User: A phenylalanine on a target loop sits amid the site I am studying. The target is a bacterial protein containing a methylated-DNA-[protein]-cysteine S-methyltransferase DNA binding domain, and the binder is a nanobody.

Target: MAFRDKVYAVVAGIPKGSVMTYKEVAIKAGNPKAARTVGYYMKTNPFAPHVPCHRVVGSNGKLVGFSGKGGLTGKKKLLLSEGVNFRGAKILLPL

Starting binder: EVQLVESGGGLVQTGGSLRLSCTASGSDSNLSHMGWYRQVPGTQYELVAGILAVGITFYEDSVKGRFTISRDNAKNTLYLQMNSLKPEDTGMYYCAGLSSSSPRLSWGQGTQVTVSS

A model of the two together, with the target as the first chain:
Amino acid sequence: MAFRDKVYAVVAGIPKGSVMTYKEVAIKAGNPKAARTVGYYMKTNPFAPHVPCHRVVGSNGKLVGFSGKGGLTGKKKLLLSEGVNFRGAKILLPL
Amino acid sequence: EVQLVESGGGLVQTGGSLRLSCTASGSDSNLSHMGWYRQVPGTQYELVAGILAVGITFYEDSVKGRFTISRDNAKNTLYLQMNSLKPEDTGMYYCAGLSSSSPRLSWGQGTQVTVSS
């Protein structure tokens, strides 16, 4: 199974209201050093929102990269509608 | 190189059924993720249903419970069973897929589905 296939499977499993970081996705998909490649796969994801690339976020809770409509503002709106909480530009992650 | 060829479209009455097929061929025909898109003329393409390499399926809300996506990997064929068809389902239906070698979907030529009232 190719790395992109594993990334899509991991991301497809992120429930509504939850997020994962690019690094966490890379680790869970079997290549801990490939967070940048995960970002590229999310940017080129043709199956959004069913493969929910908007639920993949930066390691400090900041939103980075979004190819969908509205850019980062659009990504924030989707996450808010799903119940993800923010403080300013950062996601309030459980520890 | 991959070629996707759709079949099974046609004219059907409201409440009827159609089964679409899509066969992949060519040197890069091992597509890991596949889906069905549709377009009513003058509108954007809509992702109707998809199936991931691991077998996870997903559907647009308007077709859930009526449409079923499946694939036969031995035949390199993707299917869409469409039941309880409505006039709103009318459109050109396209098979699309991702190979491991491309970041972009490969597309078929489309098959017309027309649902009359």

How do they meet?

Advisor: All structures and binding verdicts here come from computation, not measurement. Numbering is sequential along each chain, with no antibody scheme.

That phenylalanine, target Phe47, touches binder His33, Leu47, Phe58, Leu98 and Leu105. Nearby, a target helix presents Arg4, Asp5, Tyr8 and Ala9 to the binding loops, CDR1 to CDR3. The starting binder is our working design until a mutant outranks it.

User: Binder Phe58 in CDR2 rests against target Phe47 and His50, and Ser102 in CDR3 has a backbone hydrogen bond to target Arg4. How would binding shift with F58N and S102W?

Advisor: It would likely weaken greatly. No reliable pose emerges. Losing the ring beside two target aromatics is a plausible cause, though the bulky tryptophan could also interfere.

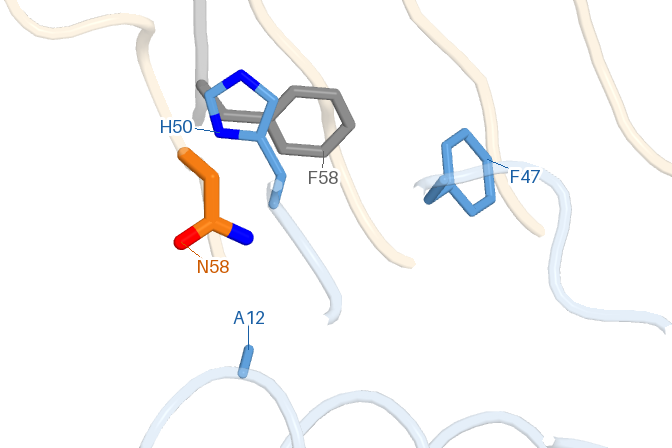
F58N with target Ala12, Phe47 and His50, showing the old side chain in gray, the new in orange and target residues in blue. Here and below, any dashes link polar atoms that lie close in one sampled model; some don't hold up in repeat predictions, and the text doesn't count them.

User: In CDR3, Leu98 contacts target Pro46 and Phe47, while Ser99 has a backbone hydrogen bond to target Arg4. Is L98I with S99N beneficial, detrimental or neutral?

Advisor: Detrimental, by prediction. The mutant cannot be placed with confidence. Isoleucine branches closer to the backbone than leucine and may fit less well, but its effect cannot be separated from that of S99N.

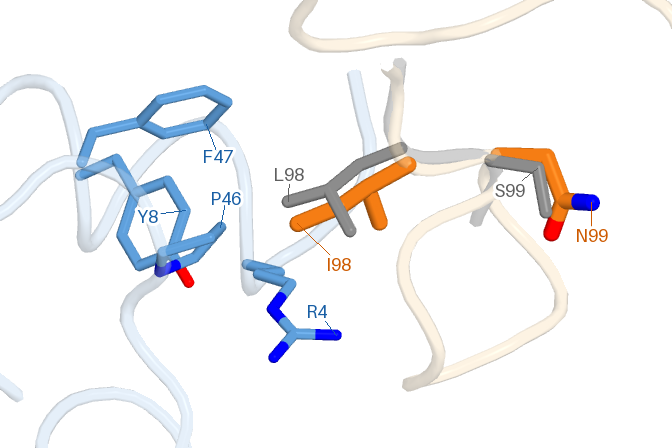
L98I and S99N with target Arg4, Tyr8, Pro46 and Phe47.

User: His33 in CDR1 hydrogen-bonds to target Asp5 and lies against Asp5, Tyr8 and Phe47. Binder Ile56 and Ser100 just graze target Ala12 and Arg4, respectively. What would you anticipate from H33N, I56W and S100D?

Advisor: A predicted improvement, so all three swaps enter the working design. Asn33 keeps the hydrogen bond and both aromatic neighbours, Trp56 covers target Ala9 and Ala12, and Asp100 only brushes target Arg4. Binder Leu98 now also reaches target Arg4 and Tyr8. A compact polar group at 33 or a broad ring over the small alanines may help, but no swap is isolated.

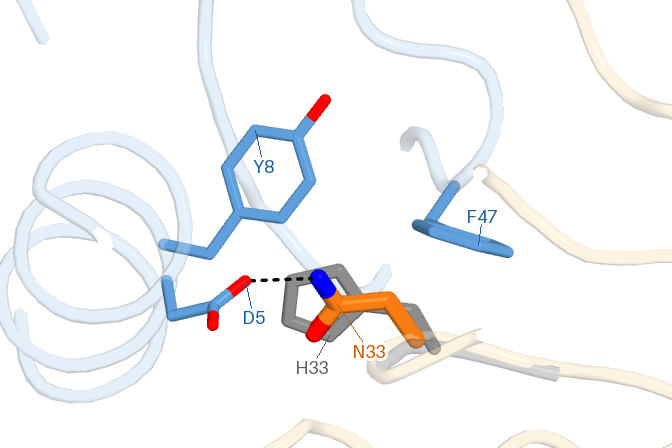
H33N with target Asp5, Tyr8 and Phe47.

User: Ala53 in CDR2 touches target Asp5, and binder Leu98 spans target Arg4, Tyr8, Pro46 and Phe47. How do A53S and L98I change affinity?

Advisor: They probably lower it sharply. Ser53 and binder Ser32 gain hydrogen bonds to target Asp5, but Ile98 misses target Tyr8, and binder Leu105 leaves target Phe47. The extra bonds apparently cannot offset a poorer fit at one or both swapped positions.

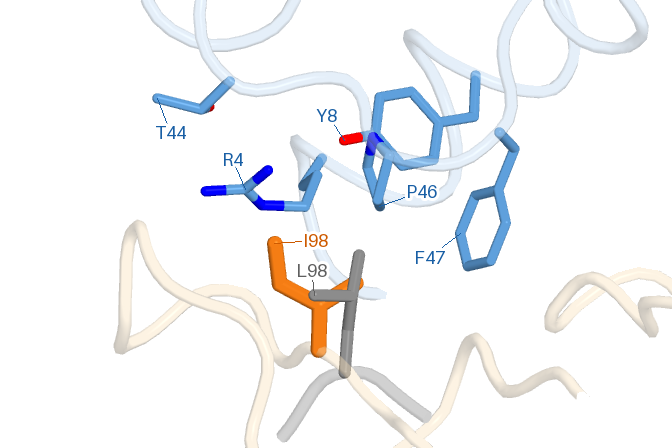
L98I with target Arg4, Tyr8, Thr44, Pro46 and Phe47.

User: In CDR2, Val54 meets target Met1 and Ala9, and Trp56 covers target Ala9 and Ala12. Is the mutant with V54I and W56S a poorer binder than the working design?

Advisor: No, it is predicted to be about equivalent, and the working design stays. Ile54 keeps the same partners, while Ser56 makes no lasting contact. The tryptophan therefore seems dispensable, unless the larger isoleucine compensates for it.

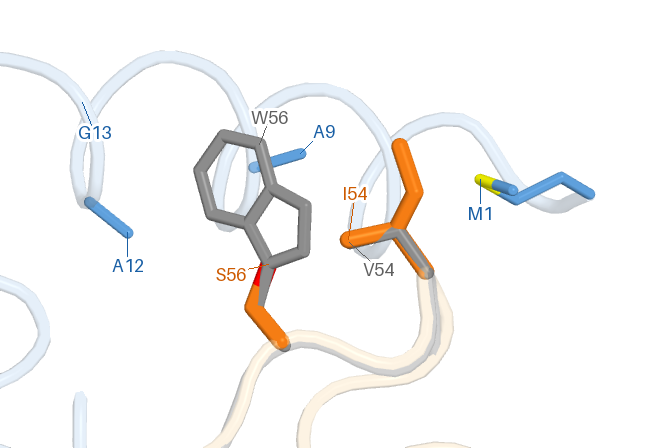
V54I and W56S with target Met1, Ala9, Ala12 and Gly13.

User: Binder Leu98 bridges the target's helix and Phe47 loop, and Pro103, also in CDR3, touches target Thr44. How would binding shift with L98A and P103Y?

Advisor: It would likely become much weaker. Ala98 has no steady partner, Tyr103 lies against target Tyr40 and Tyr41, and binder Leu105 loses target Phe47. Alanine may leave a hydrophobic gap that the new aromatic contacts cannot make up for.

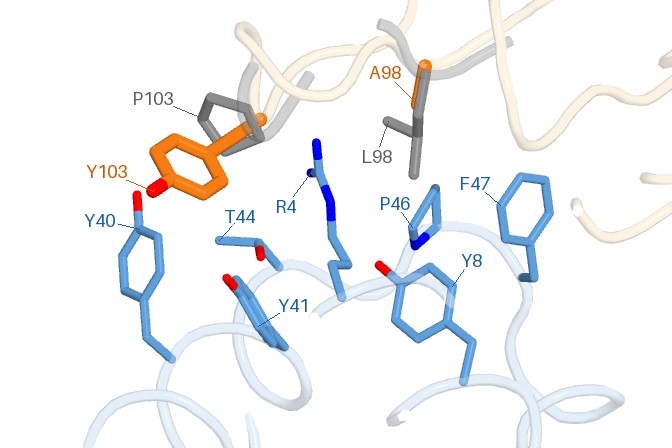
P103Y and L98A with target Arg4, Tyr8, Tyr40, Tyr41, Thr44, Pro46 and Phe47.

User: Take that same bridging leucine and binder Asp100, which brushes target Arg4. Which label fits L98Y with D100N: beneficial, detrimental or neutral?

Advisor: Neutral in the prediction, so neither is kept. Tyr98 holds target Arg4 and Pro46 but not Tyr8 or Phe47, and Asn100 skims target Ala2 and Arg4. The hydrogen bond to target Asp5 passes from binder Asn33 to Ser32, and binder Leu105 loses target Phe47. The contacts do not explain this tolerance, which cautions against blaming earlier declines on any one lost contact.

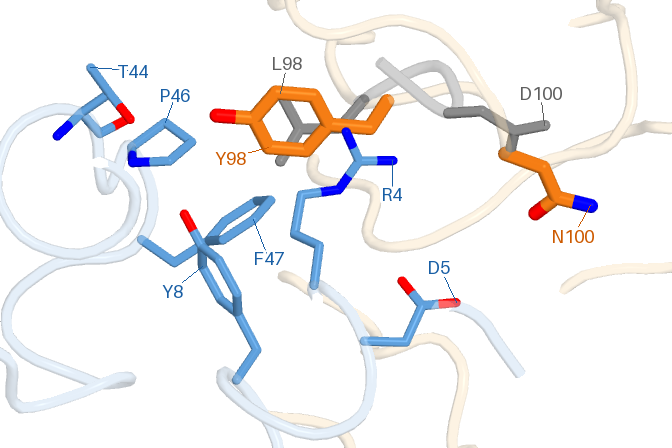
L98Y and D100N with target Arg4, Asp5, Tyr8, Thr44, Pro46 and Phe47.

User: Binder Asn33 hydrogen-bonds to target Asp5, Leu98 spans the target's helix and loop, and binder Ser101 has no steady partner. What do you expect from N33K, L98S and S101D?

Advisor: A steep predicted decline, with no dependable pose. Lysine could in principle pair with target Asp5, but it may be too long here, while serine removes most of the hydrophobic surface at 98.

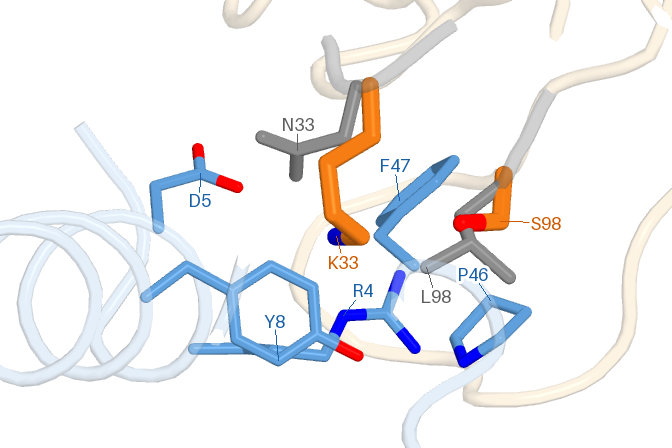
N33K and L98S, laid onto the earlier design's pose, with target Arg4, Asp5, Tyr8, Pro46 and Phe47.

User: Binder Ala53 touches target Asp5, Trp56 covers target Ala9 and Ala12, and Leu105 in CDR3 meets target Pro46 and Phe47. What do A53I, W56Y and L105A do to affinity?

Advisor: They probably lower it. Ile53 still touches target Asp5, but Tyr56 retains only Ala12 and Ala105 only Pro46. Binder Asn33 also loses its bond to target Asp5 and its contact with Tyr8. Crowding at 53 and a shortened side chain at 105 could both contribute.

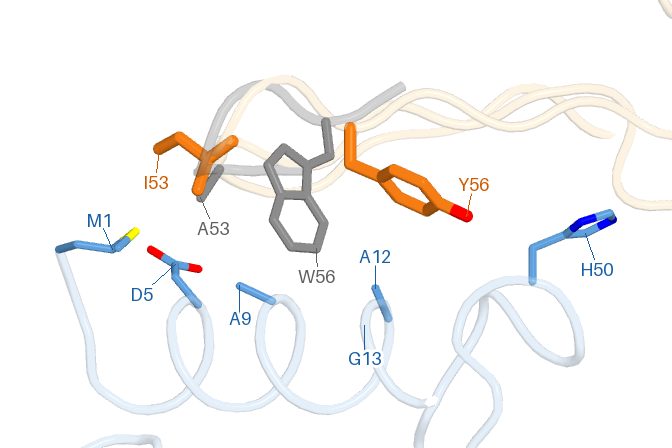
W56Y and A53I with target Met1, Asp5, Ala9, Ala12, Gly13 and His50.

User: Binder Phe58 and Leu98 both contact target Phe47, and binder Tyr59 grazes target His50. Do F58V, Y59R and L98F make a poorer binder?

Advisor: Yes, far poorer by prediction, and its placement is uncertain. Valine may be too small to replace the ring at 58. With that change and a new charge alongside it, phenylalanine at 98 cannot be judged on its own.

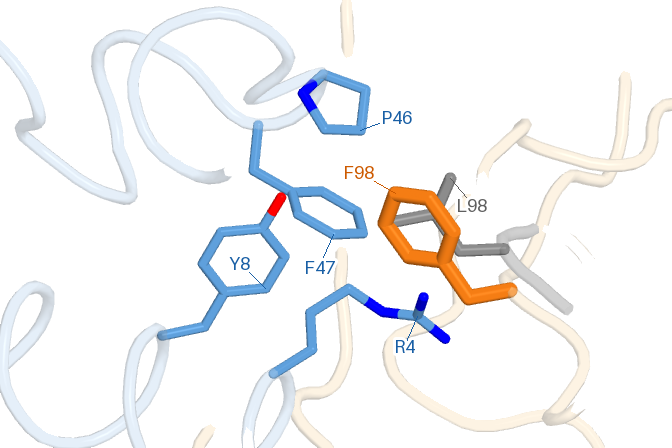
L98F with target Arg4, Tyr8, Pro46 and Phe47.

User: Leu52 in CDR2 rests on target Val51, and binder Pro103 on target Thr44. How would binding respond to L52V and P103S?

Advisor: It would likely weaken. Val52 touches target Phe47 and Val51, while Ser103 keeps target Thr44 and hydrogen-bonds to Tyr40. These added contacts do not account for the decline. One possibility is that removing proline loosens CDR3.

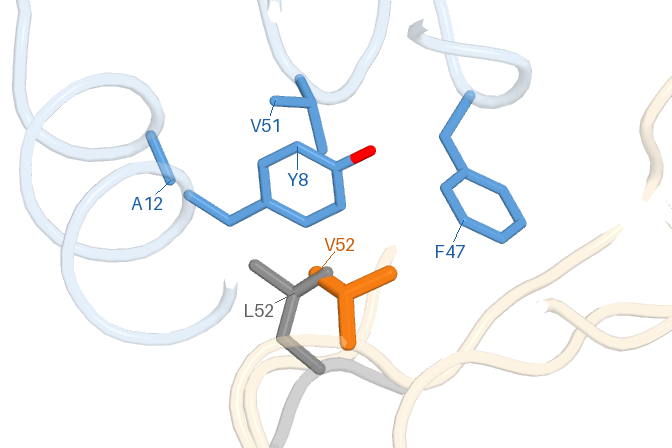
L52V with target Tyr8, Ala12, Phe47 and Val51.

User: Binder Asn33 bonds to target Asp5 and shares target Tyr8 and Phe47 with binder Leu98. Would you call N33F with L98H beneficial, detrimental or neutral?

Advisor: Strongly detrimental, as modelled. No convincing complex appears. Phenylalanine cannot supply asparagine's side-chain hydrogen bond, and histidine brings polarity to a largely hydrophobic patch, so either could be responsible.

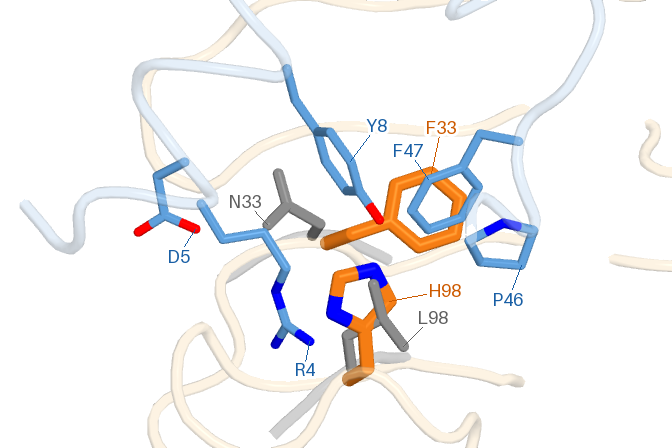
L98H and N33F, laid onto the earlier design's pose, with target Arg4, Asp5, Tyr8, Pro46 and Phe47.

User: Binder Leu52 meets target Val51, Phe58 meets target Phe47 and His50, and Leu98 bridges helix and loop. What would you anticipate from L52V, F58Y and L98I?

Advisor: A large predicted decline, without a trustworthy pose. Each swap looks conservative, yet together they shorten one side chain, add a hydroxyl and move a branch. This suggests that exact shape matters around the target loop.

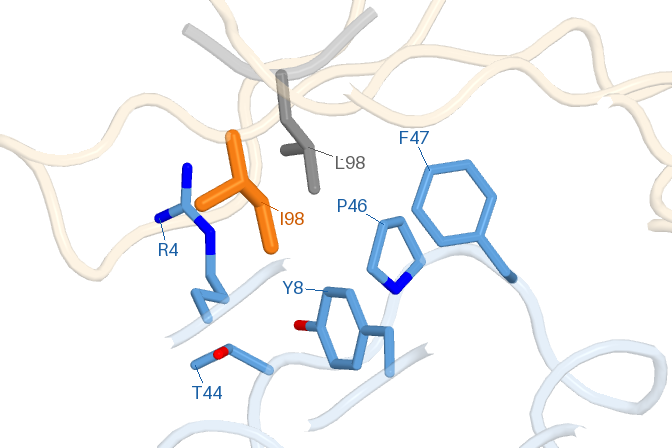
L98I with target Arg4, Tyr8, Thr44, Pro46 and Phe47.

User: Binder Ala53 sits against target Asp5, and Phe58 against target Phe47 and His50. How do A53Y and F58S change affinity?

Advisor: They probably reduce it greatly. The binder finds no well-defined position. Tyrosine may crowd the target helix where a methyl group fits, while serine gives up the aromatic contact with the loop.

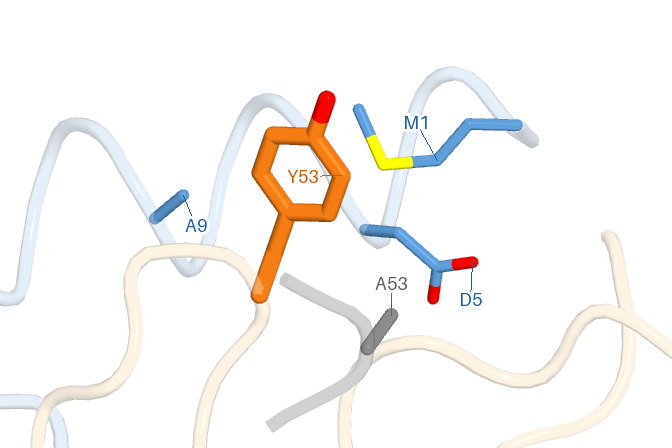
A53Y with target Met1, Asp5 and Ala9.

User: Binder Asn33 bonds to target Asp5, Trp56 covers target Ala9 and Ala12, and Ser102 has a backbone bond to target Arg4. Is the mutant with N33E, W56Y and S102Q poorer than the working design?

Advisor: Yes, it is expected to bind less well. Glu33 keeps target Tyr8 and Phe47 but puts a negative charge beside Asp5. Tyr56 touches only target Ala12, and Gln102 preserves the backbone bond. Charge repulsion is a reasonable explanation, though it is not isolated.

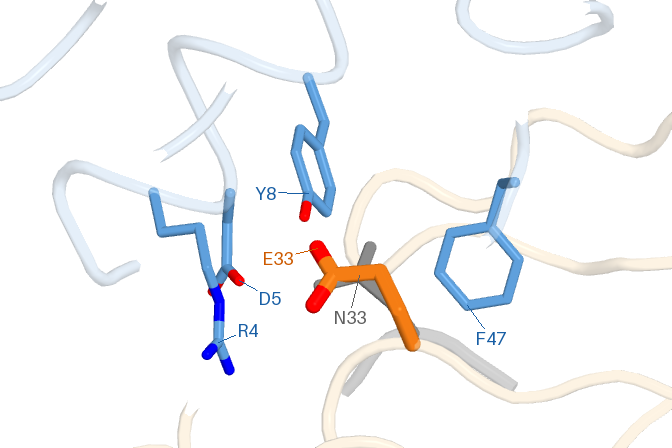
N33E with target Arg4, Asp5, Tyr8 and Phe47.

User: Alongside that bond from binder Asn33 to target Asp5, Val54 meets target Met1 and Ala9, and Tyr59 skims target His50. How would binding shift with N33R, V54S and Y59R?

Advisor: It would likely weaken a great deal, and no pose is credible. As with lysine, a charge opposite to target Asp5 is not enough to carry the mutant. Arginine may be too large at 33, although the other swaps could share the blame.

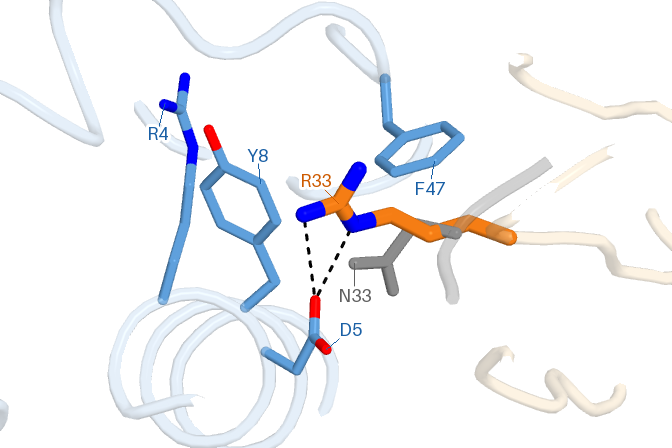
N33R with target Arg4, Asp5, Tyr8 and Phe47.

User: Binder Leu52 contacts target Val51, and Val54 contacts target Met1 and Ala9. Choose a label for L52I with V54T: beneficial, detrimental or neutral.

Advisor: Beneficial, by prediction, and both join the working design. Ile52 lightly touches target Tyr8, Ala9, Ala12 and Val51, while Thr54 keeps target Met1. The contacts offer no clear reason for the gain. Threonine is shaped like valine but more polar, which might suit a partly exposed position.

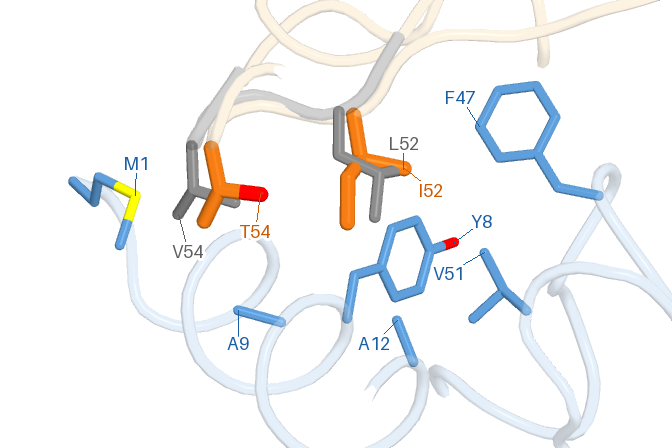
L52I and V54T with target Met1, Tyr8, Ala9, Ala12, Phe47 and Val51.

User: Binder Phe58 and Leu98 still contact target Phe47, and binder Asp100 now lies near the like-charged target Asp5. What do you expect from F58W, L98V and D100E?

Advisor: A severe predicted decline, with the complex left uncertain. Tryptophan may overfill the space at 58 and valine underfill that at 98, while glutamate retains the negative charge.

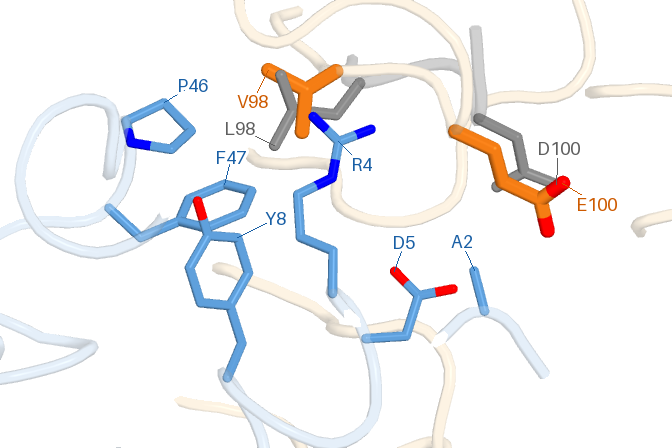
L98V and D100E with target Ala2, Arg4, Asp5, Tyr8, Pro46 and Phe47.

User: Ser32 in CDR1 grazes target Asp5, and binder Leu98 and Leu105 both lie against target Pro46 and Phe47. How do S32Y, L98Q and L105Y affect affinity?

Advisor: They probably lower it substantially. There is no reliable pose to inspect. A polar amide and a larger ring may disrupt the hydrophobic surface that the two leucines offer the target loop.

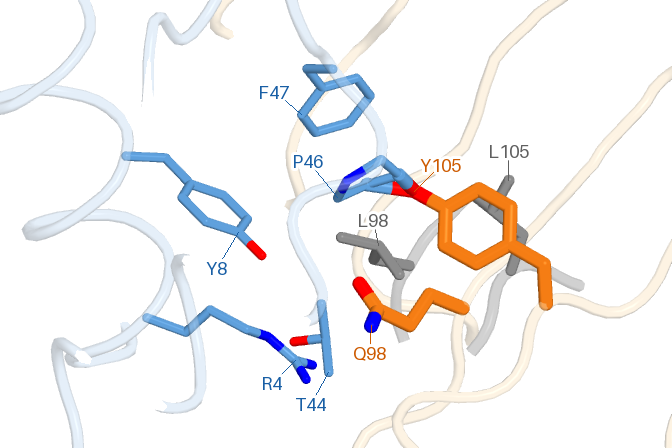
L98Q and L105Y with target Arg4, Tyr8, Thr44, Pro46 and Phe47.

User: Which design comes out best overall?

Advisor: The one carrying H33N, L52I, V54T, I56W and S100D. It is predicted to bind far better than the start, with moderate confidence in the modelled interface.

Final binder: EVQLVESGGGLVQTGGSLRLSCTASGSDSNLSNMGWYRQVPGTQYELVAGIIATGWTFYEDSVKGRFTISRDNAKNTLYLQMNSLKPEDTGMYYCAGLSDSSPRLSWGQGTQVTVSS

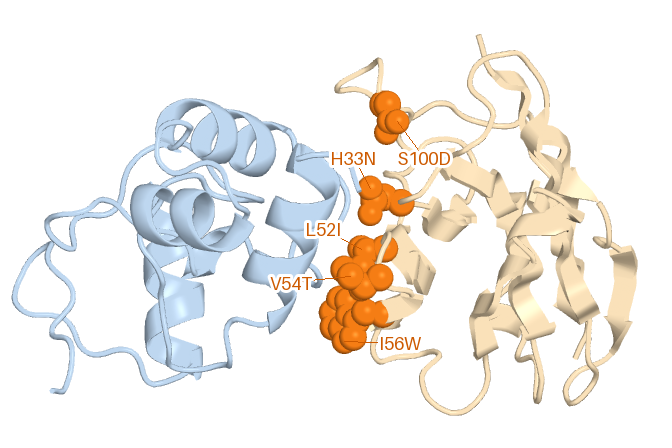
The whole final complex, with the target pale blue, the binder pale orange and side chains that differ from the start as orange spheres.

User: What does this target want from a binder?

Advisor: The predictions favor a close hydrophobic fit around target Pro46, Phe47 and His50, supplied by binder Phe58, Leu98, Leu105 and framework Leu47. Every mutant replacing Phe58 or Leu105 fares worse, though always with other swaps present. At 98, leucine reaches both helix and loop, and only tyrosine appears in a mutant that holds level.

Along the target helix, they favor compact, neutral Asn33 bonding to target Asp5, a small Ala53, and Ile52 paired with Thr54. Trp56 adds contact but seems replaceable. Binder Ser99 and Ser102 hold target Arg4 through backbone hydrogen bonds, and binder Tyr37, never varied, bonds to the backbone of target Pro46.

Since the swaps come in groups, the cautions are inferences: avoid long charged or bulky side chains at binder position 33, larger ones at 53, and small, beta-branched or strongly polar ones at 98, and leave Phe58 and Leu105 in place against the target loop.